# Fitting a helical minibinder to an RrF2 family regulator

The chemical problem at this site was that greasy and charged groups lay side by side. A helical stretch of the target exposed leucine, phenylalanine, methionine and cysteine, bordered by arginines, glutamates and proline-containing loops. A binder had to cover the nonpolar surface without leaving nearby charges shut away from water and short of partners.

The target was an RrF2 family transcriptional regulator from Gemmatimonas sp.: MDTRFATAIHILVLLHTERRGLASEVIARSVQSNPTRVRALLAQLGAAGMTTGVRGRQGGTFLNRALDTMSLRDVYHAIYDEPVLLPMHEPDPHCPVGRQVPLALFAPFHMAECVLETSLSETTVAEVAAAVAGANTRERERERERERERERERERERERERERAHRQRR

The starting design was a 70-residue minibinder: MSAREQAEEDYEFLKEQALRVTERLLRELERRGASRERYEREKEIREDFHRRGMKYEGKQLMRLAERLEE

The two are predicted to dock like this:
């Protein structure tokens, strides 16, 4: 299983967050991939009307639609034209078992794929972006709390120093 | 029966199975009390997935028919 789906979602969230055009190299750094693979994903997203590219110095890749108009299912189908979760193998068609197994597995595999598609349709890319923003806010709050705790520790240390000094003068 | 004729029969078989899966999922959504809006959206999604899925399966069956002729 490849990571193109997650990467595509990441790209869309990044473009939304930065609110400006991004070069493929900038995007590639964020997703920890190379610009060639990023450009391939951008071509797929562009064909689906989700992103657009502008040439020139102030160009780059931009969002072409609001994230709340895109479900995860929409992104899935921008990246994959065919079912990829439960692909069928290609057995010997002259073997009676081999000929029948793909037909027998179709319905259960199709059901699983349908459930996947329903699940993905229930989340917008905007919801993913909001979760990312919320998590970043909580991290900033925890860092501020750690800084306040470090300051309280320094104050307690100064108080202990003053108390030691007082006892010694007595 | 020729490989092509067998592929056509298999295609119709798979088409019927896919439709039954869709019907089961939509009935389950109704059973769970989904809103009319949710139901209609799911039906649209299912119809689109059915179309794309059957295009894929048609390709696979055509490949199978080619292998039987080898």
């Amino acid at each position: 299983m490849d990571t193109r789906f997650a990467t595509a979602i990441h790209i869309l969230v990044l473009l939304h967050t930065e609110r400006r055009g991004l070069a493929s190299e900038v995007i590639a750094r964020s997703v920890q991939s190379n610009p060639t693979r990023v450009r391939a994903l951008l071509a797929q997203l562009g064909a689906a009307g989700m992103t657009t590219g502008v040439r020139g110095r102030q160009g780059g890749t931009f969002l072409n639609r609001a994230l709340d108009t895109m479900s995860l299912r929409d992104v899935y189908h921008a990246i994959y034209d065919e079912p990829v979760l439960l692909p069928m193998h290609e057995p010997d068609p002259h073997c009676p078992v081999g000929r029948q197994v793909p037909l027998a597995l179709f319905a259960p595999f199709h059901m699983a794929e349908c459930v996947l598609e329903t699940s993905l349709s229930e989340t917008t890319v905007a919801e993913v972006a909001a979760a990312v923003a919320g998590a970043n806010t909580r991290e900033r709050e925890r860092e501020r709390e750690r800084e306040r705790e470090r300051e309280r520790e320094r104050e307690r240390e100064r108080e202990r120093e003053r108390e030691r000094a007082h006892r010694q003068r007595r | 029966m020729s490989a092509r004729e067998q592929a056509e029969e298999d295609y119709e078989f798979l088409k019927e199975q896919a439709l039954r899966v869709t019907e089961r999922l939509l009935r389950e959504l109704e059973r769970r009390g989904a809103s009319r809006e949710r139901y209609e959206r799911e039906k649209e999604i299912r119809e689109d997935f059915h179309r794309r899925g059957m295009k894929y399966e048609g390709k696979q069956l055509m490949r199978l028919a080619e292998r039987l002729e080898e």

All structures and binding effects described here were predicted by computer, not measured in a laboratory.

The binder's first helix lay along target residues Arg99, Leu103, Phe106, His110 and Met111. Its second ran from target Glu122, past Cys114 and Arg73, to the loop holding Glu90 and Pro93. Each mutant was made from, and compared with, the best design so far, called the current lead. Substitutions always refer to the binder.

## The second helix and its charged neighbors

Relative to the starting design, R20K/F49S was predicted to bind better. Position 20, on the first helix, made no steady target contact as arginine or lysine. On the second helix, Phe49 had packed against target His110, Glu113, Cys114 and Glu117, whereas Ser49 hydrogen-bonded to target Arg73 and Glu117. A small hydroxyl may have suited these charged surroundings better than a ring, although neither substitution was tested alone.

Elsewhere, binder Phe13 gained contact with target Leu103, binder Gln17 left target Ala107, and binder Arg52 lost its hydrogen bond to target His77. The mutant became the current lead, and both substitutions were carried forward.

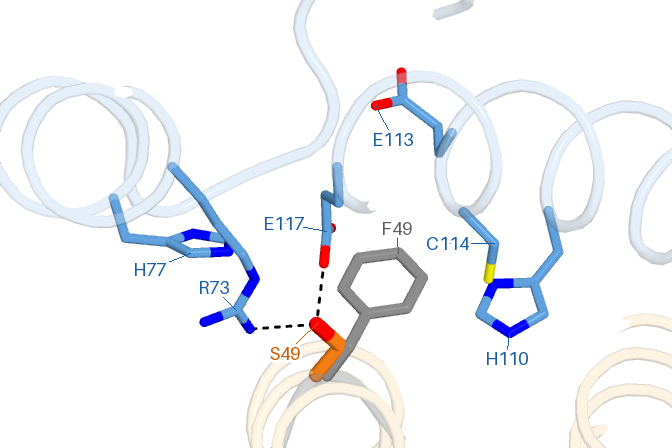
F49S near target Arg73, His110, Glu113, Cys114 and Glu117, with the old side chain gray, the new one orange and target residues blue. The close-ups each come from a single predicted structure, whose polar contacts are dashed; the text follows the consensus of the predictions, so the two can differ.

Introducing Q60R produced no appreciable shift in predicted binding. Gln60, farther along the second helix, only grazed target Glu90, and arginine did likewise. Opposite charges were within reach, but no steady salt bridge formed, and the lead kept its glutamine.

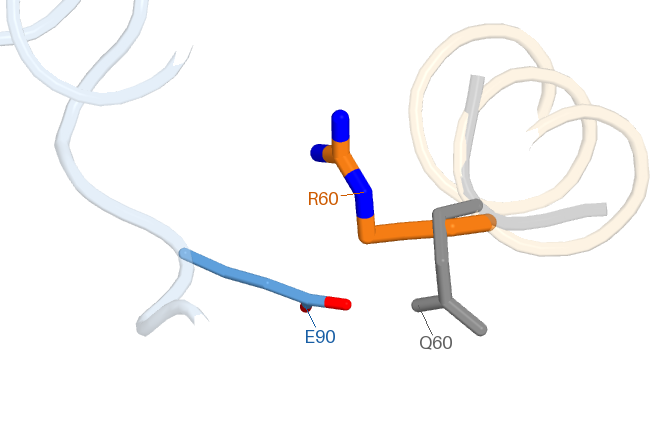
Q60R beside target Glu90.

For S49M/Y56R, the computed affinity was compromised. Met49 replaced the serine's hydrogen bonds with packing against target Glu113, Cys114 and Glu117. Tyr56 had rested on target Glu82 and Pro83, while Arg56 hydrogen-bonded to the Pro83 backbone and formed a salt bridge with Glu113. Binder Arg46 also lost the salt bridge it made to target Glu117 in the lead. Either a nonpolar side chain among charges or the loss of a ring against proline could have been costly. The pair was discarded.

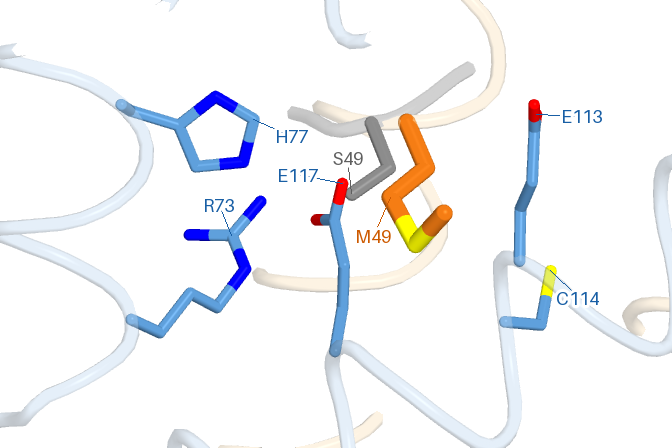
S49M among target Arg73, His77, Glu113, Cys114 and Glu117.

In silico, I45D/R52W lowered affinity for the target. Ile45 had packed against target Arg73, and Asp45 kept that contact while adding a salt bridge and a backbone hydrogen bond. Arg52 had lain on target His77, close to the like charge of Arg73. Trp52 spread over His77 and target Tyr80 through Pro83, hydrogen-bonding to the Tyr80 backbone.

These richer contacts did not explain the decline. Stripping water from charged groups may have cost more than the new interactions repaid, and aspartate is also a poor helix former. Neither substitution was kept.

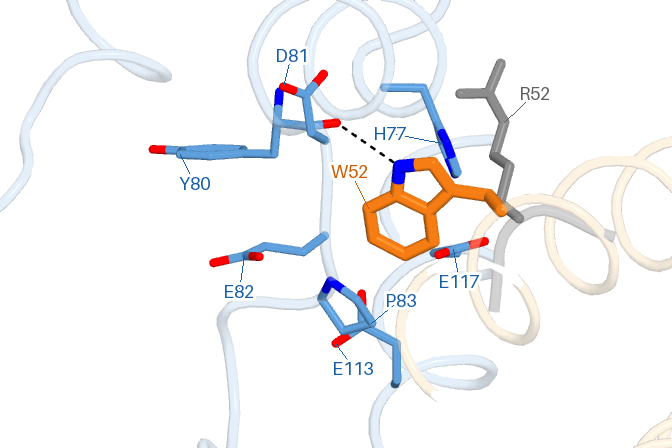
R52W with target His77, Tyr80, Asp81, Glu82, Pro83, Glu113 and Glu117.

## Around Pro93 and Phe106

The expectation for E57R/R67K was weaker binding. Position 57 packed against target Phe106 as either glutamate or arginine, presumably through the carbon stem of each. Near the binder's C-terminus, Arg67 had formed a salt bridge with target Glu90, which the shorter lysine hardly reached. Binder Gln60 gained a hydrogen bond to the backbone of target Met88. The lost bridge and the charge reversal were both plausible causes, and the lead stood.

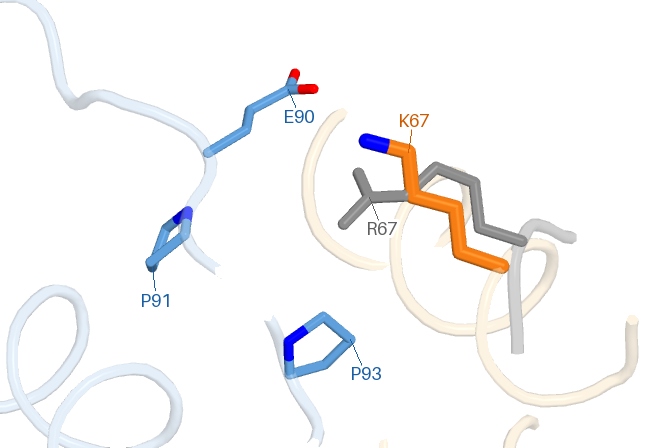
R67K near target Glu90, Pro91 and Pro93.

Compared with the current lead, E8R/L64Q was predicted to bind about the same. Position 8, early in the first helix, had no steady target contact with either charge. Gln64 packed against target Pro93 as Leu64 had, suggesting that this contact did not require a wholly nonpolar side chain. Binder Phe13 slipped off target Leu103 without evident cost. The mutant was not adopted.

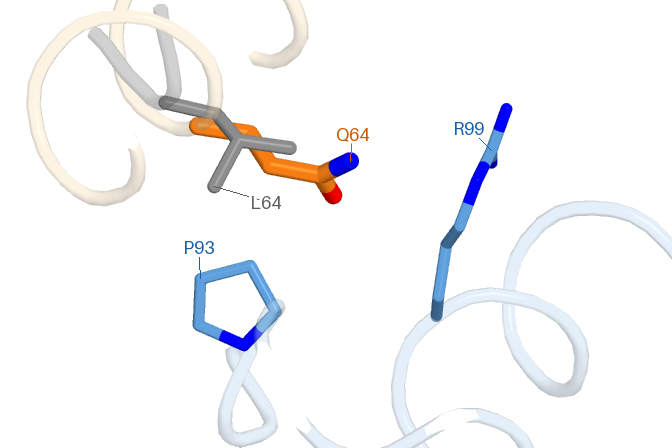
L64Q near target Pro93 and Arg99.

Introducing A18V/L68N brought a steep decline in predicted binding. In the lead, Ala18 on the first helix sat against target Phe106 and His110, and Leu68 packed on target Pro93. The mutant could not be placed on the target with confidence, so its new contacts were unknown. Branched valine might have crowded the rings, or polar asparagine might have loosened the contact with the loop. Both were dropped.

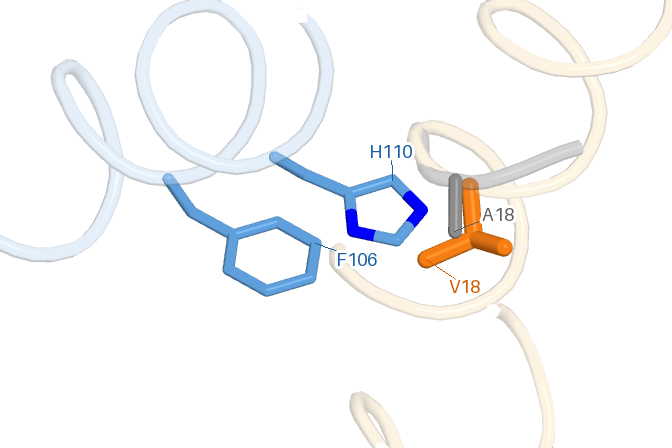
A18V beside target Phe106 and His110.

With L64Q alone, the computed affinity was essentially unaltered. Glutamine again took the leucine's place against target Pro93, probably using its methylene groups. This single substitution showed that the position tolerated an amide without help from E8R. With nothing gained, Leu64 stayed.

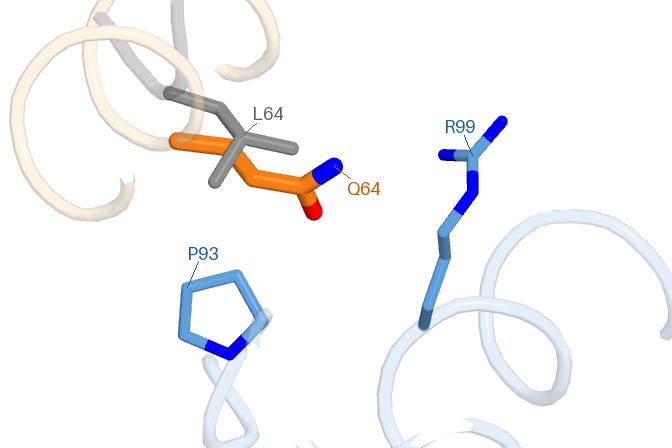
L64Q on its own, with target Pro93 and Arg99.

## The middle of both helices

In silico, R46G/R52A sharply lowered affinity for the target. Arg46 had packed against target Cys114 and paired with Glu117, while Arg52 had rested on target His77. Both lay near target Arg73, so removing them might have relieved repulsion, yet no reliable complex emerged. The small replacements offered little to pack with, and glycine may have destabilized the second helix. The blame could not be divided, and the lead was unchanged.

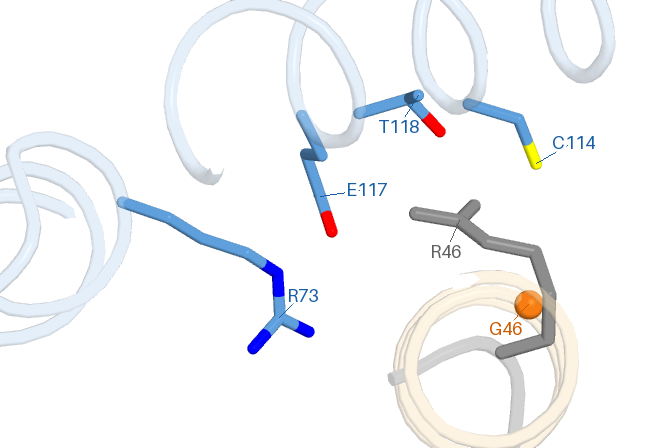
R46G near target Arg73, Cys114, Glu117 and Thr118.

The forecast for R41F/E57N was much weaker binding. Arg41, early in the second helix, had hydrogen-bonded to the backbone of target Ser121, and Glu57 had packed against target Phe106. The mutant's placement was too uncertain to read contacts from. Phenylalanine cannot donate that hydrogen bond, and asparagine has a shorter stem and favors helices less than glutamate, so either might have contributed. Neither was retained.

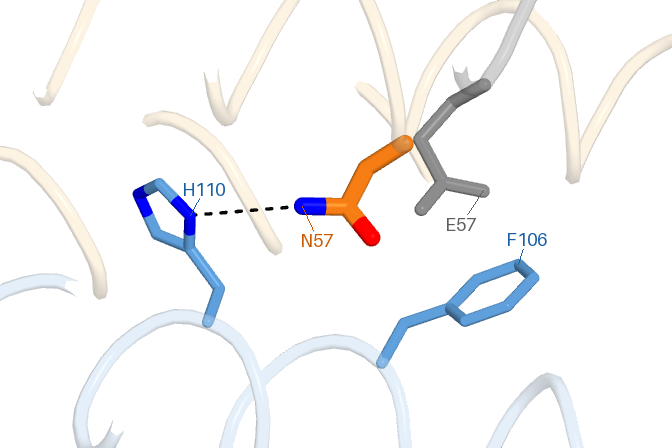
E57N beside target Phe106 and His110.

Relative to the current lead, A18V/R41S was predicted to bind far worse. Val18 still touched target Phe106 but no longer His110. Ser41 made no steady contact in place of the arginine's bond to target Ser121, and binder Arg46 lost its bridge to target Glu117. Both mutants containing Val18 had now fared badly, which hinted at crowding, but each carried a second substitution. This one was also set aside.

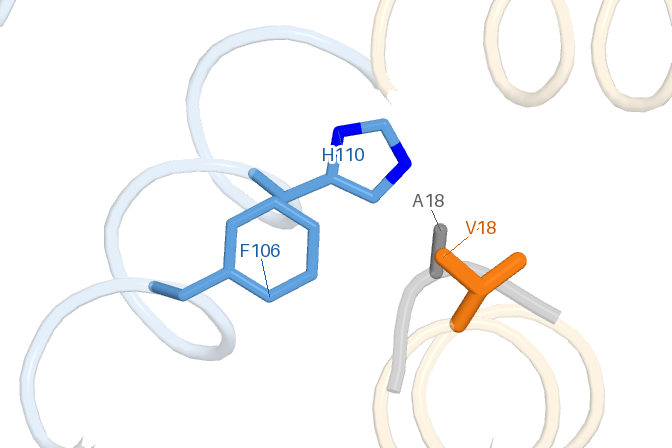
A18V, from the A18V/R41S mutant, with target Phe106 and His110.

## The surface around Leu103

Introducing Q60W left predicted binding about where it had been. Where glutamine had only brushed target Glu90, tryptophan packed against target Met88, Pro102 and Phe106 and hydrogen-bonded to the His89 backbone. Binder Tyr56, Arg63 and Arg67 also gained contacts with that loop. On the first helix, however, Gln6, Phe13 and Gln17 lost their packing on target Arg99, Leu103 and Phe106, respectively. Gains on one helix seemed to offset losses on the other, and Gln60 remained.

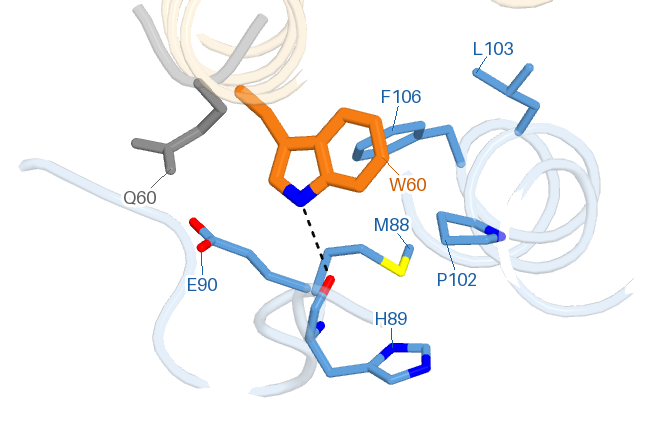
Q60W among target Met88, His89, Glu90, Pro102, Leu103 and Phe106.

For A18L, the computed affinity was reduced. Leucine touched target Phe106 and His110 just as alanine had, but binder Phe13, Gln17 and Val21 lost contact with target Leu103, Phe106 and His110, respectively. On the second helix, Met54 reached target Phe106, Arg41 gained a hydrogen bond to target Ser121, and Glu42 approached the like charge of target Glu122. Leucine forms helices well, so the likelier problem was bulk propping the first helix away from the target, a reading consistent with the valine mutants. Ala18 was kept.

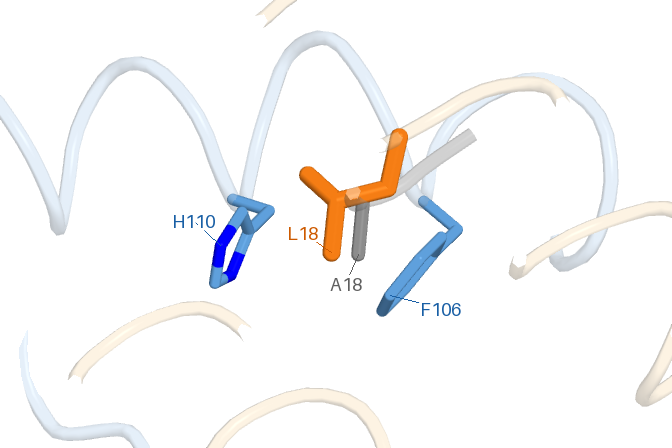
A18L against target Phe106 and His110.

In silico, D10Q greatly lowered affinity for the target. Asp10, on the first helix, had formed a salt bridge with target Arg99 while packing against Leu103. With glutamine, no dependable binding arrangement was found. An amide can hydrogen-bond but carries no charge, so the result suggested that the ion pair helped anchor this end of the helix. The lead kept Asp10.

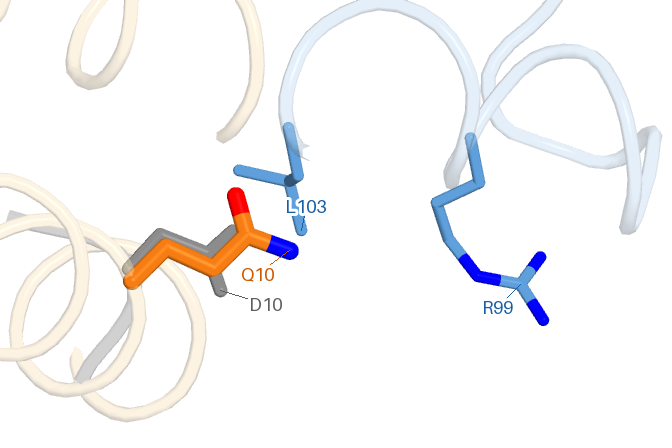
D10Q near target Arg99 and Leu103.

## Cys114 and the edges of the site

The expectation for R46Y was much stronger binding. Tyrosine kept the packing against target Cys114, gave up the salt bridge with Glu117, and removed a positive charge from beside target Arg73. An aromatic ring may have covered the cysteine better while easing that repulsion. Glycine would also have removed the charge, but offered no such cover.

The surroundings shifted as well. Binder Ile45 gained packing on target Glu117, while binder Glu42 and Asp48 lay near the like charges of target Glu122 and Glu117, respectively. Binder Ala18 left target His110, Leu25 left target Met111, and Glu42 lost its hydrogen bond to target Thr118. These mixed changes did not fully explain so large a predicted gain. The mutant became the current lead, adding R46Y to R20K/F49S.

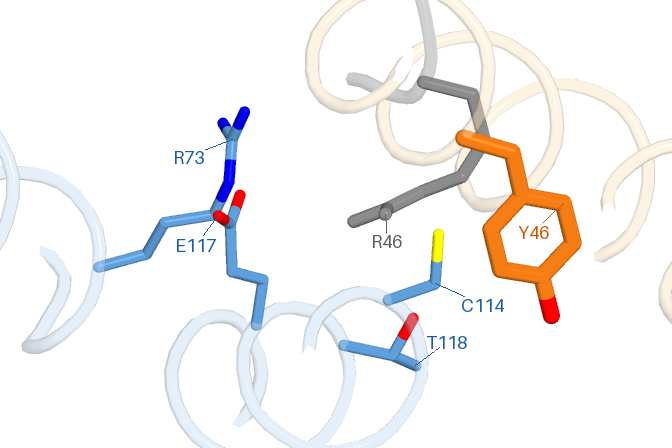
R46Y with target Arg73, Cys114, Glu117 and Thr118.

Against this new lead, A3P was predicted to bind about the same. Neither residue made steady contact with the target. Proline disrupts the middle of a helix but is often tolerated in its first turn, which probably applied here. The substitution was not taken up.

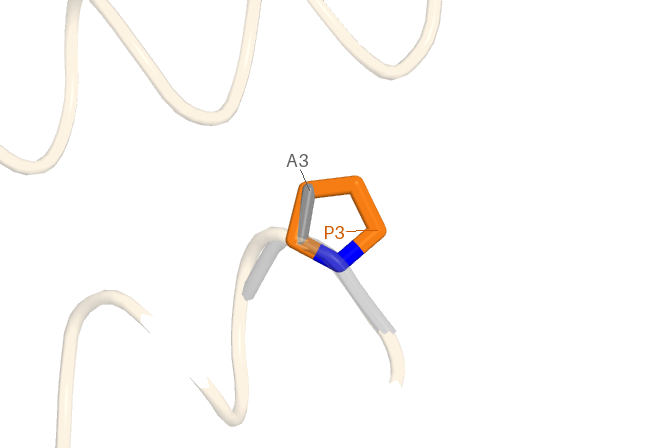
A3P, with no target residue close enough to be drawn.

Introducing Q60R into the Tyr46 lead gave no clear shift in predicted binding. This time arginine packed against target Met88, whereas glutamine had only skimmed Glu90. As with tryptophan, extra contact at this edge brought no net computed benefit, and Gln60 stayed.

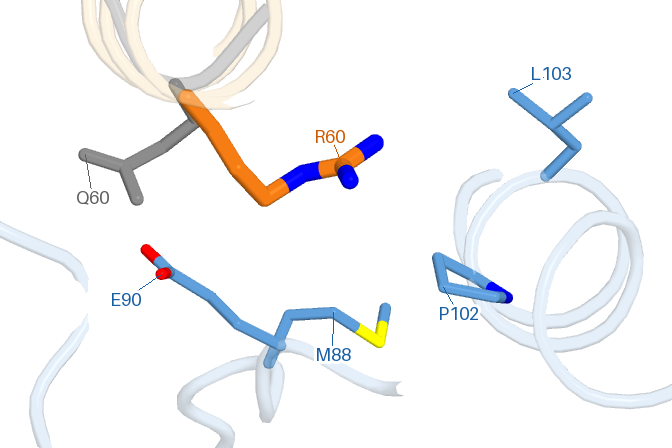
Q60R with target Met88, Glu90, Pro102 and Leu103.

For D10F, the computed affinity was severely compromised. The substitution removed the aspartate that paired with target Arg99 and touched Leu103, and the mutant could not be confidently positioned. A ring might in principle have packed on either residue. Since an amide and a ring had both fared badly, the missing negative charge was the simplest shared explanation. Asp10 was retained.

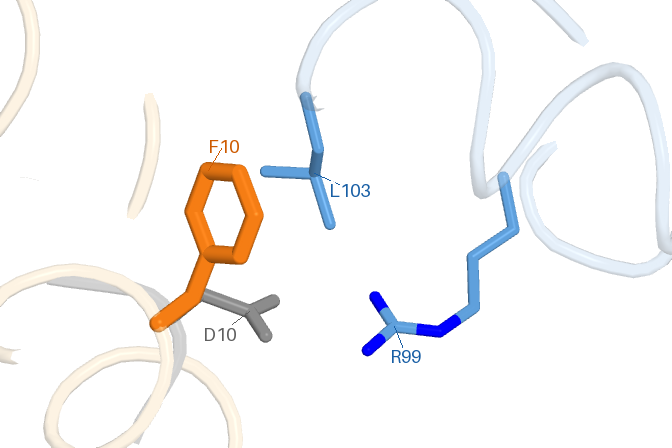
D10F laid onto the earlier design's pose, near target Arg99 and Leu103.

## The whole interface

The best design overall carried R20K/R46Y/F49S. It was predicted to bind far better than the starting design, and its interface was modelled with confidence.

Its sequence was: MSAREQAEEDYEFLKEQALKVTERLLRELERRGASRERYEREKEIYEDSHRRGMKYEGKQLMRLAERLEE

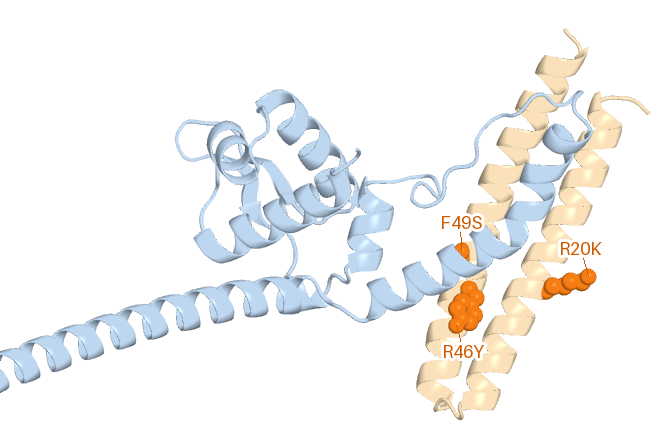
The final complex, with the target pale blue, the binder pale orange and the side chains that differ from the start shown as orange spheres.

On the binder's first helix, the predictions favored a short acidic side chain at position 10, facing target Arg99, and a small one at 18, against target Phe106. Binder Leu14, Val21 and Leu25 supplied nonpolar packing from target Leu103 to Cys114, though they were never varied.

On the second helix, the clearest predicted gain came from tyrosine at 46, over target Cys114. Serine was favored at 49, with the caveats that it arrived alongside R20K and that its hydrogen bonds were not among the final model's steady contacts. Binder Asp48 and Arg63, also never varied, paired with target Arg73 and Glu90. Ile45, Arg52, Tyr56, Glu57 and Leu68 provided further packing and seemed worth preserving, although they were only replaced in double mutants. Binder positions 3, 8, 60 and 64 tolerated the substitutions tried.

The predictions argued against removing the charge at 10, adding bulk at 18, or stripping the side chains from 46 and 52 together. They favored a close fit along the target's nonpolar stretch, held by a well-placed ion pair, over simply adding contacts at its polar edges.